Interface edits in an antibody Fv designed against a secondary thiamine-phosphate synthase enzyme

The target was a secondary thiamine-phosphate synthase enzyme from Sphaerobacteraceae. Its site comprised mainly a valine-rich strand and a neighbouring helix, bordered by charged residues. All structures and binding effects described here were predicted by computation rather than measured. Residues were numbered sequentially along each chain.

Target sequence: MIRTTRVVVKIGGGYEMHDLTELVSGAIAESECRAGIVTVFVSHTTAAVTISEYEPGLIADIGPALERIAPAEIRYRHNALNHDDNAHSHLQSSIIGPSLVVPFDGGRLELGTWQRIVLIDGDTHPRDRQVVIQVMGE

Starting Fv: VH: EVQLVQSGAEVKKPGESLKISCRGSGYTFTDYWIGWVRQMPGKGLEWMGIINPDSSNARYSPSFQGQVTISADKSINTAYLQWSSLKASDTAMYYCARVTHSVSSDPDERPYWGQGTLVTVSS VL: DIQMTQSPSSLSASVGDRVTITCRASQSIINVLNWYQQKPGKTPKLLIYAADDLESGVPSRFSGSGSGTDFTLTISSLQPEDFATYYCQQLYNFPFPSFGQGTKVEIK

A model of the two together, with the target as the first chain:
Amino acid sequence: MIRTTRVVVKIGGGYEMHDLTELVSGAIAESECRAGIVTVFVSHTTAAVTISEYEPGLIADIGPALERIAPAEIRYRHNALNHDDNAHSHLQSSIIGPSLVVPFDGGRLELGTWQRIVLIDGDTHPRDRQVVIQVMGE
Amino acid sequence: EVQLVQSGAEVKKPGESLKISCRGSGYTFTDYWIGWVRQMPGKGLEWMGIINPDSSNARYSPSFQGQVTISADKSINTAYLQWSSLKASDTAMYYCARVTHSVSSDPDERPYWGQGTLVTVSS
Amino acid sequence: DIQMTQSPSSLSASVGDRVTITCRASQSIINVLNWYQQKPGKTPKLLIYAADDLESGVPSRFSGSGSGTDFTLTISSLQPEDFATYYCQQLYNFPFPSFGQGTKVEIK
């Protein structure tokens, strides 16, 4: 059985993060599947999903870490060619990934105690981000 | 077009049983959960519980657990709200609603409401 | 459970007034919030979904804003047909949605 939930998340960019875990658990509950996998996918090139501890210190650390890999304040060919300012968020999304898969059993995500499913947005402007949550199971 | 049509108004005495209905049309009935909402006279909206009509699995808000029975008959695209013994405090408007967890621009992912069933319980 | 608190409980306003209604969630619901309009004896009507997206057929004088815990419904120029009760609703932690207690908008 396959069941798809779509949520448009409003997010401000600037390394804003949202904890999606309860939305994903809700999608599993709606499907009434007891065991299977859930795919979480952000259908945008400038946002990413990952699993992280959702702790204020770590949340504050992620932006600086991403800046060290793909800083916003350097020259990018993408920005020059397209008259844009967000090449860093494209690169960050490509490195982190736009999707993840979490197994579930007993109707519950197989997450460890400190694991949360998070959306990260390094873009320069507020955006609407479509998050697709697809449950495949029994 | 998606429609939820509820059974007509009821006037009952305390202690009587009652079963009101909500019939869905214009969509695949078993693909969506149906919720029941109470609105007491002059008061706000309260979720009572919801049901997946495909599985007949119902879930109740804590204050309504054991107070009502929610059921469905998918062969006739109908959900039910039932009392075994009505009280005067059950006097209210009762709505059914089709709900999803999705929040998007897709009209198939919008809530749709029935017209309501007024239940009056008086001695 | 996620509690939704609306403010004010009621207000009086004149046709043409700008009206603002607020809704606060007891925890972050991101933007998973609907606004409904209900007239006496009528079915609740969806106005706004996803905190700020206008449902089809709803006049552009209605707007929503906010994310996280604090949300606002605004009517930019109140019309006679807008005198009603307004409810916010979260569906973030399915299957246990919750409503605010409602805000009654009355004619002054």
């Amino acid at each position: 059985m396959i069941r798809t939930t779509r949520v448009v998340v409003k997010i401000g960019g600037g390394y804003e993060m949202h904890d999606l875990t309860e939305l994903v658990s809700g999608a599993i509950a709606e499907s009434e599947c007891r065991a299977g996998i859930v795919t979480v996918f952000v259908s945008h090139t400038t946002a990413a999903v990952t699993i992280s501890e959702y702790e204020p210190g770590l949340i504050a650390d992620i932006g600086p870490a991403l800046e060290r890999i793909a800083p916003a304040e350097i020259r990018y060919r993408h920005n020059a060619l397209n008259h844009d300012d967000n090449a860093h968020s494209h690169l960050q999304s490509s490195i982190i990934g736009p999707s993840l898969v979490v197994p579930f059993d007993g109707g519950r995500l197989e997450l460890g105690t400190w694991q949360r499913i998070v959306l990260i947005d390094g873009d320069t402007h507020p955006r609407d981000r479509q998050v697709v949550i697809q449950v495949m199971g029994e | 077009e998606v429609q939820l049509v509820q059974s007509g108004a009821e006037v009952k005495k305390p202690g009587e049983s009652l079963k009101i209905s909500c019939r869905g049309s214009g969509y695949t009935f078993t693909d969506y959960w149906i919720g029941w909402v109470r609105q007491m006279p002059g008061k706000g909206l309260e979720w009572m519980g919801i049901i997946n009509p495909d599985s007949s699995n119902a879930r109740y808000s804590p204050s309504f657990q054991g107070q009502v029975t929610i059921s469905a008959d998918k062969s006739i695209n109908t959900a039910y709200l039932q009392w075994s013994s009505l009280k005067a405090s059950d006097t209210a408007m009762y709505y059914c609603a089709r709900v999803t967890h999705s929040v998007s621009s897709d009209p198939d992912e919008r809530p749709y409401w029935g017209q309501g069933t007024l239940v009056t319980v008086s001695s | 459970d996620i509690q939704m608190t609306q403010s004010p409980s009621s207000l009086s306003a004149s046709v043409g007034d700008r009206v603002t209604i607020t809704c606060r969630a007891s925890q972050s619901i991101i933007n998973v919030l609907n606004w409904y309009q209900q007239k006496p004896g009528k079915t609740p009507k969806l106005l706004i979904y996803a905190a700020d997206d206008l449902e089809s057929g709803v006049p552009s004088r209605f707007s929503g804003s906010g994310s996280g815990t604090d949300f606002t419904l605004t009517i930019s120029s109140l019309q006679p047909e807008d005198f009603a009760t307004y409810y916010c609703q979260q569906l973030y932690n399915f299957p246990f949605p919750s409503f605010g207690q409602g805000t009654k908008v009355e004619i002054k």

Trial 1 applied light-chain N31S/A50Q to the starting design. Asn31 in CDR-L1 had hydrogen-bonded to the target backbone at Val8 and Lys10, residues that Ala50 in CDR-L2 only grazed. The mutant was predicted to bind more avidly and became the running best. Ser31 kept the bond to Lys10, while Gln50 packed against Val8 and took over its backbone bond. Engaging the strand from both loops probably outweighed a lost salt bridge between heavy-chain Glu109 and target Arg6.

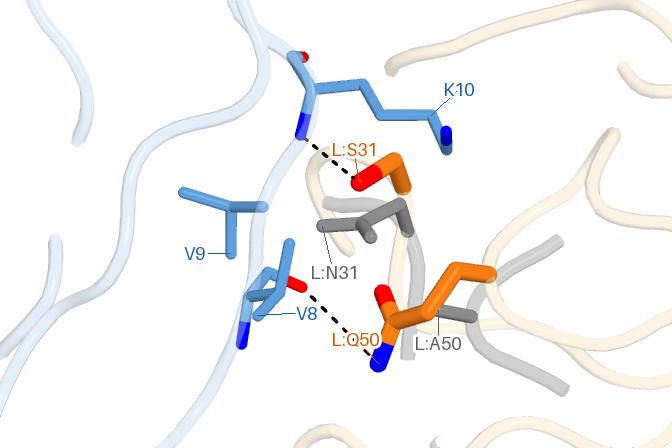
Light-chain N31S/A50Q beside target Val8, Val9 and Lys10, with old side chains gray, new ones orange and target residues blue. Dashes in these pictures mark polar contacts in a single prediction; a bond that most other predictions lack is treated as absent in the text.

Trial 2 combined heavy-chain S102Y with light-chain V32F. Ser102 in CDR-H3 had rested against target Val7, and Val32 in CDR-L1 had scarcely reached target Val7 and Val9. With these edits, predicted binding was enhanced, and both were carried forward. Tyr102 packed against target Thr5 and Val7 and hydrogen-bonded to the Val8 backbone, while Phe32 met target Val7 and Leu23. The rings plausibly covered the hydrophobic surface between strand and helix more fully.

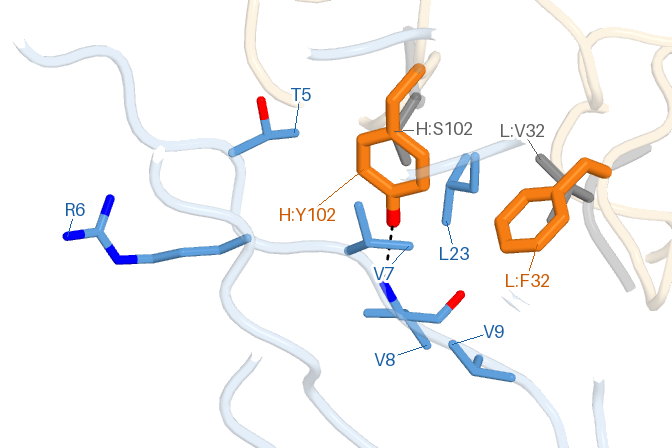
Heavy-chain S102Y and light-chain V32F with target Thr5, Val7, Val8 and Leu23.

Trial 3 introduced heavy-chain N57H and light-chain F32W/D53N. Asn57 in CDR-H2 had hydrogen-bonded to target Glu32, Phe32 had covered target Val7 and Leu23, and Asp53 in CDR-L2 had formed a salt bridge with target Lys10. The model suggested that these edits severely hindered recognition. His57 and Trp32 preserved their predecessors' contacts, but Asn53 offered Lys10 only a neutral hydrogen bond. Lost charge pairing was one possible cause, and the bulk of tryptophan another.

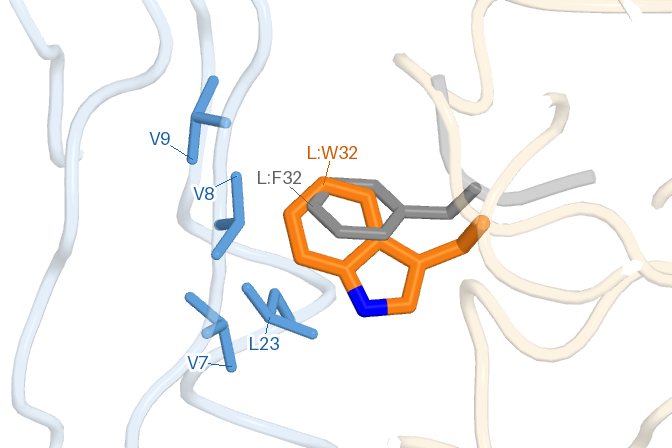
Light-chain F32W with target Val7, Val9 and Leu23.

Trial 4 made heavy-chain D54G/T100L and light-chain P95L. Asp54 in CDR-H2 had lacked a stable contact, Thr100 in CDR-H3 had brushed target Glu30, and Pro95 in CDR-L3 had brushed target Ala29. The mutant was expected to bind more avidly and became the running best. Leu95 packed against Ala29, whereas Gly54 and Leu100 made no lasting contact. The added nonpolar packing may have helped, although indirect effects of the heavy-chain edits could not be excluded.

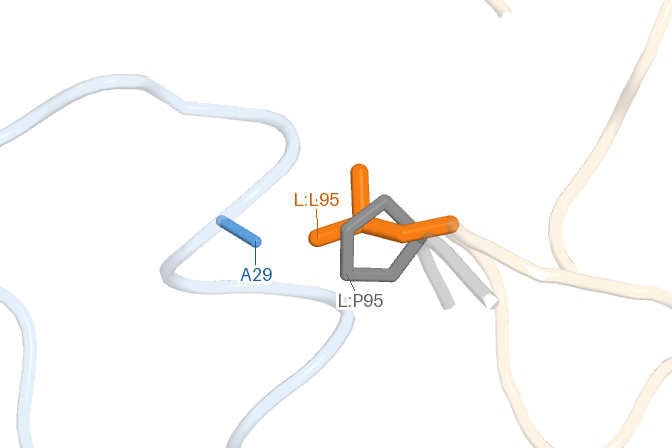
Light-chain P95L beside target Ala29.

Trial 5 tested heavy-chain S55R/E109Y. Ser55 in CDR-H2 had hydrogen-bonded to target Glu32, and Glu109 in CDR-H3 had lain at the fringe of target Arg6. With this pair applied, computed binding was greatly reduced. Arg55 gained a salt bridge to Glu32, and Tyr109 skimmed target Val7 and Val8. However, heavy-chain His101 lost its packing against target Gly26 and Ala27, suggesting that CDR-H3 sat less well on the helix.

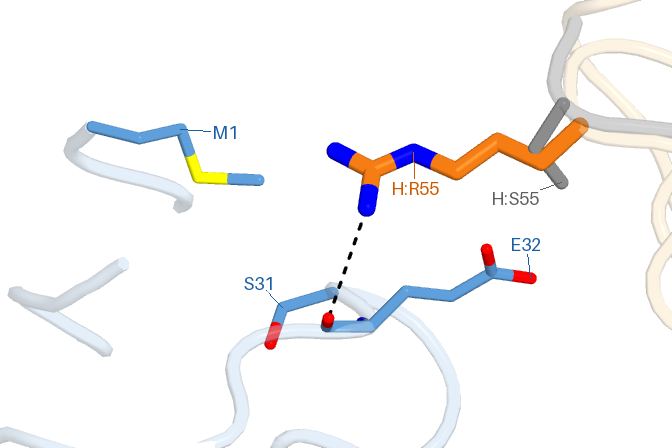
Heavy-chain S55R with target Met1, Ser31 and Glu32.

Trial 6 paired heavy-chain E109Y with light-chain L33V. Glu109 had only grazed target Arg6, and Leu33 in CDR-L1 had no persistent target contact. Modelling indicated that the pair hindered recognition. Tyr109 packed against target Val8 and bonded to its backbone, but heavy-chain His101 lost packing with target Thr5, Gly26 and Ala27. The gain on the strand apparently did not repay that loss.

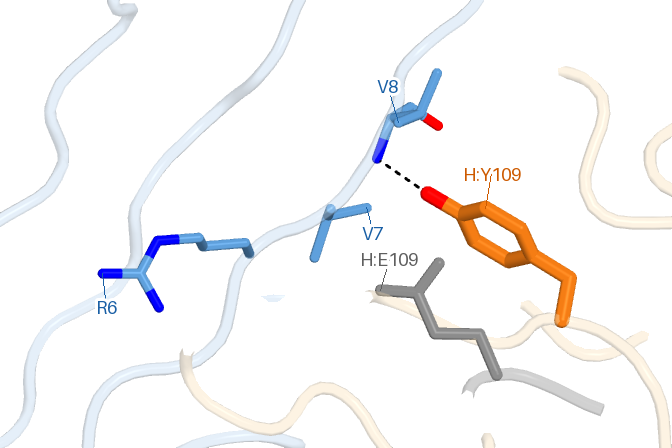
Heavy-chain E109Y near target Arg6, Val7 and Val8, with the old binder superimposed on the new pose.

Trial 7 joined heavy-chain E109Y to light-chain F32W/Y92G. Glu109 had bordered target Arg6, and Phe32 had covered target Val7, Val9 and Leu23. Tyr92 in CDR-L3 had lain against target Glu22 and Leu23 while bonding to the Asp19 backbone. The mutant was predicted to bind far less avidly than the running best. Trp32 retained its packing and Tyr109 bonded to the target Val8 backbone, but Gly92 hardly reached Glu22. Removing the ring probably compounded a renewed loss of heavy-chain His101 packing.

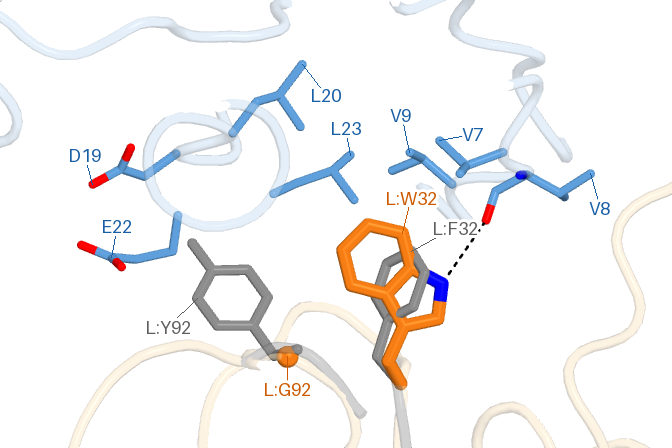
Light-chain F32W/Y92G with target Val7, Val9, Asp19, Glu22 and Leu23.

Trial 8 comprised heavy-chain D31E and light-chain Q50F/D52Y. Asp31 in CDR-H1 had brushed target Arg3, Gln50 had bonded to the target Val8 backbone, and Asp52 in CDR-L2 had paired with target Lys10. With these edits, modelled binding was sharply reduced. Glu31 made no stable contact, Phe50 touched the strand only lightly, and Tyr52 packed against Lys10. Aromatic bulk seemed a poor substitute for a hydrogen bond and a salt bridge.

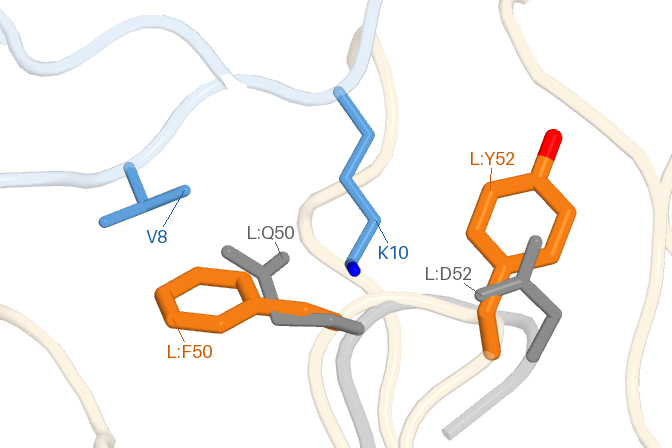
Light-chain Q50F/D52Y beside target Val8 and Lys10.

Trial 9 applied heavy-chain N57H/E109Y, replacing a hydrogen-bond partner of target Glu32 and a marginal neighbour of target Arg6. The model suggested that the pair impaired recognition. His57 kept the Glu32 contacts, and Tyr109 bonded to the target Val8 backbone. Heavy-chain His101 lost helix packing, as in every E109Y mutant, hinting that this tyrosine shifted CDR-H3.

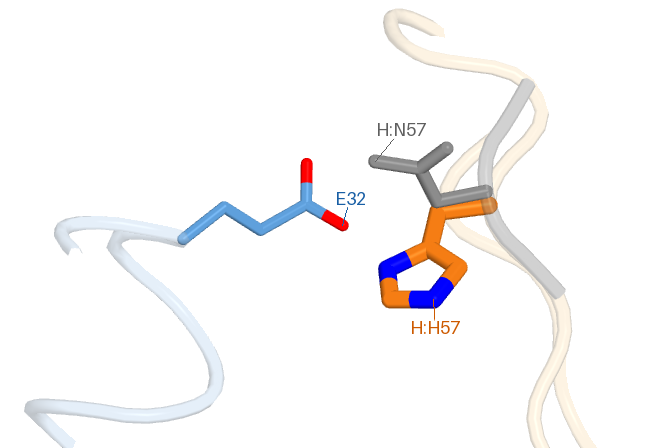
Heavy-chain N57H beside target Glu32.

Trial 10 combined heavy-chain N57H with light-chain F96Y. Asn57 had contacted target Glu32, whereas Phe96 in CDR-L3 had no regular target partner. The mutant was expected to bind less avidly. Neither position changed its contacts, yet light-chain Phe32 lost packing against target Val7 and Val9. Contacts at the edited positions therefore did not explain the result.

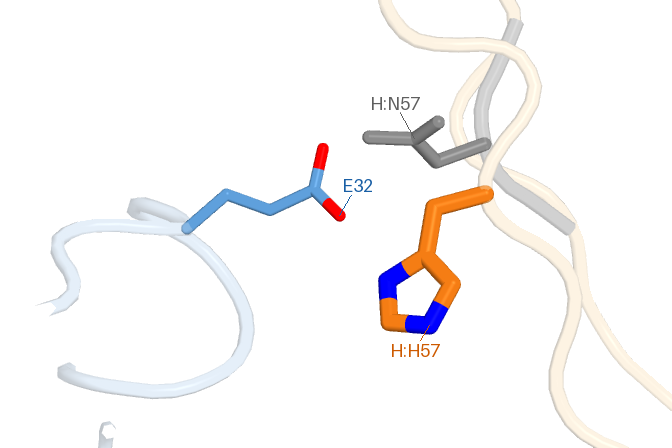
Heavy-chain N57H shown with target Glu32.

Trial 11 introduced heavy-chain S55Q/E109K and light-chain S31T. Ser55 had bonded to target Glu32, Glu109 had skirted target Arg6, and Ser31 had rested against target Lys10. With these edits, predicted binding fell steeply. Thr31 kept its packing, but Gln55 touched Glu32 without a hydrogen bond and Lys109 made no lasting contact. The missing bond may have contributed, along with the loss of contacts between heavy-chain His101 and target Glu30.

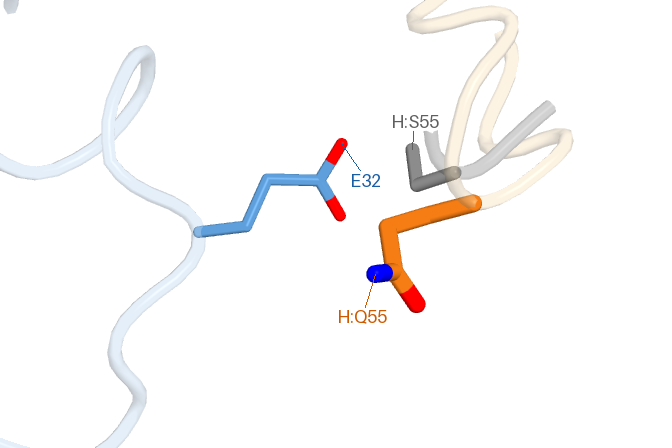
Heavy-chain S55Q beside target Glu32.

Trial 12 paired heavy-chain N57H with light-chain L91G. Asn57 had both bonded to and packed against target Glu32, while Leu91 in CDR-L3 had no stable target contact. Modelling suggested that the pair hindered recognition. His57 retained only the hydrogen bond, and heavy-chain His101 lost contacts with target Thr5 and Glu30. Gly91, still without a target partner, may have removed internal support for the loops.

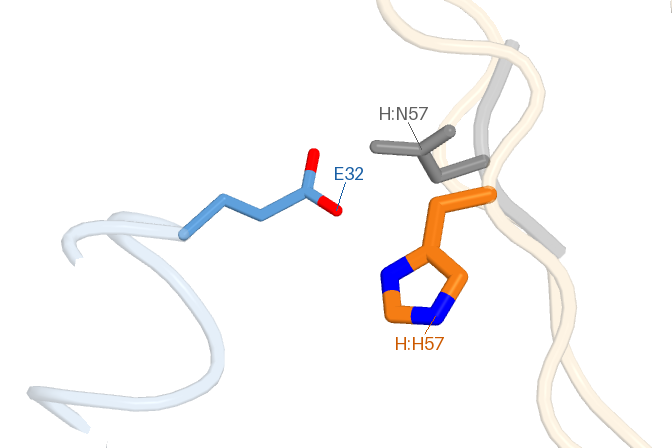
Heavy-chain N57H next to target Glu32.

Trial 13 tested light-chain Q50V/Y92L/F94N. Gln50 and Tyr92 had bonded to the target backbone at Val8 and Asp19, respectively, and Phe94 in CDR-L3 had covered target Gly26 and Glu30. The mutant was predicted to bind much less avidly. Val50 and Leu92 preserved packing but lost both backbone bonds, and Asn94 exchanged ring packing for a hydrogen bond to Glu30. These losses, together with diminished heavy-chain His101 packing, probably outweighed the new bond.

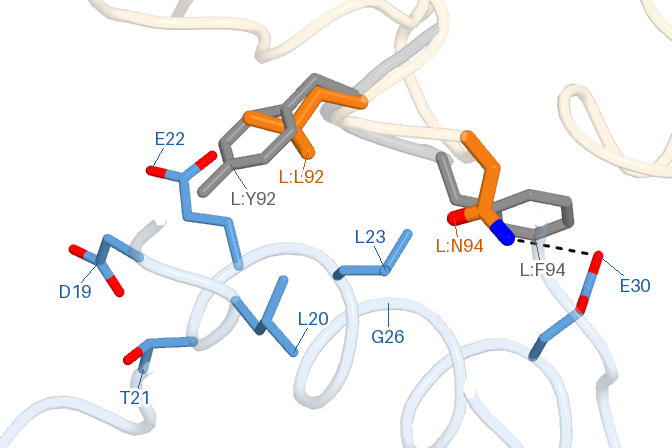
Light-chain Y92L/F94N with target Asp19, Glu22, Leu23, Gly26 and Glu30.

Trial 14 made heavy-chain D31S/Y102D. Asp31 had grazed target Arg3, and Tyr102 had packed against target Val7 and Val8. With this pair applied, computed binding was reduced. Ser31 remained peripheral, while Asp102 only brushed target Arg6 and Val7. A short carboxylate was presumably ill suited to the valine surface that the ring had covered.

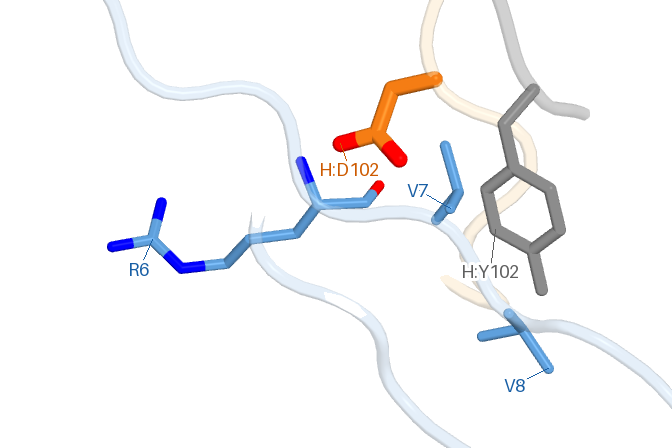
Heavy-chain Y102D with target Arg6, Val7 and Val8.

Trial 15 combined heavy-chain H101Y with light-chain I30P. His101 had packed against target Thr5, Gly26, Ala27 and Glu30, also hydrogen-bonding to Glu30, and Ile30 in CDR-L1 had touched target Val9 and His18. The model suggested that the edits hindered recognition. Tyr101 added contacts with target Leu23 but lost the Glu30 bond, and Pro30 kept only His18. Light-chain Gln50 also lost its backbone bond to target Val8, so a looser hold on the strand may have contributed.

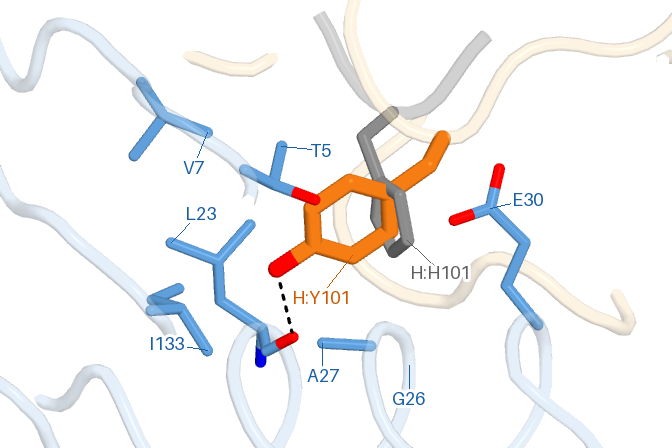
Heavy-chain H101Y with target Thr5, Leu23, Gly26, Ala27 and Glu30.

Trial 16 applied heavy-chain E109D and light-chain F32L. Glu109 had scarcely reached target Arg6, whereas Phe32 had spanned target Val7, Val9 and Leu23. The mutant was expected to bind less avidly than the running best. Asp109 made no persistent contact, and Leu32 retained only Leu23. Leucine was probably too small to bridge strand and helix, although heavy-chain His101 also lost contacts with target Ala27 and Glu30.

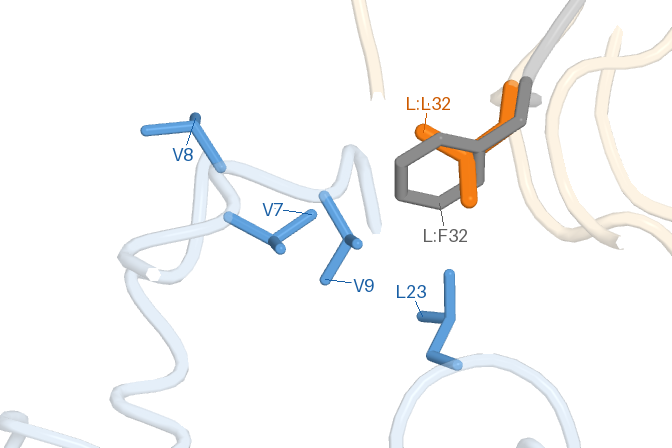
Light-chain F32L with target Val7, Val9 and Leu23.

The best design overall came from trial 4 and carried heavy-chain D54G/T100L/S102Y and light-chain N31S/V32F/A50Q/P95L. It was predicted to bind far better than the starting Fv, and its interface was modelled with confidence.

Final Fv: VH: EVQLVQSGAEVKKPGESLKISCRGSGYTFTDYWIGWVRQMPGKGLEWMGIINPGSSNARYSPSFQGQVTISADKSINTAYLQWSSLKASDTAMYYCARVLHYVSSDPDERPYWGQGTLVTVSS VL: DIQMTQSPSSLSASVGDRVTITCRASQSIISFLNWYQQKPGKTPKLLIYQADDLESGVPSRFSGSGSGTDFTLTISSLQPEDFATYYCQQLYNFLFPSFGQGTKVEIK

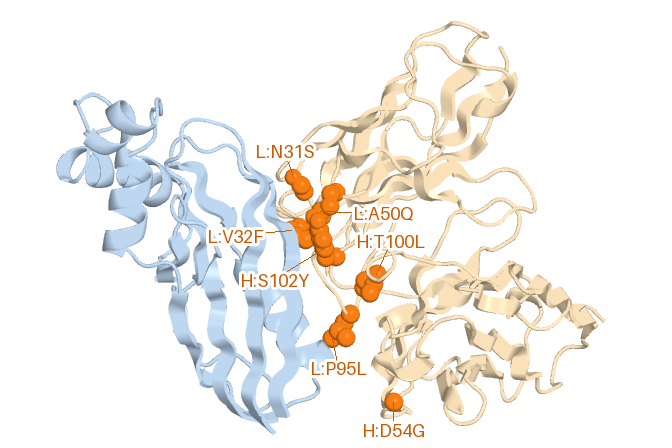
The final complex, with the target pale blue, the binder pale orange and side chains differing from the start shown as orange spheres.

Because edits were always made in groups, preferences at single positions remained inferences. The predictions favoured aromatic cover of the target's hydrophobic centre, with heavy-chain Tyr102 on target Val7 and Val8 and light-chain Phe32 across target Val7, Val9 and Leu23. Nonpolar light-chain Ile30, Phe94 and Leu95 extended this cover. Packing combined with hydrogen bonding was favoured at light-chain Gln50 and Tyr92 and at heavy-chain His101. At the charged margins, the predictions favoured acidic light-chain Asp52 and Asp53 beside target Lys10, and small polar heavy-chain Asn52, Ser55 and Asn57 around target Glu32.

The predictions disfavoured combinations that removed these rings, backbone bonds or salt bridges, or enlarged heavy-chain Ser55 or Asn57. They also disfavoured every mutant that replaced heavy-chain Glu109, despite its marginal contact, and designs that gained new contacts while heavy-chain His101 lost its seat on the target helix.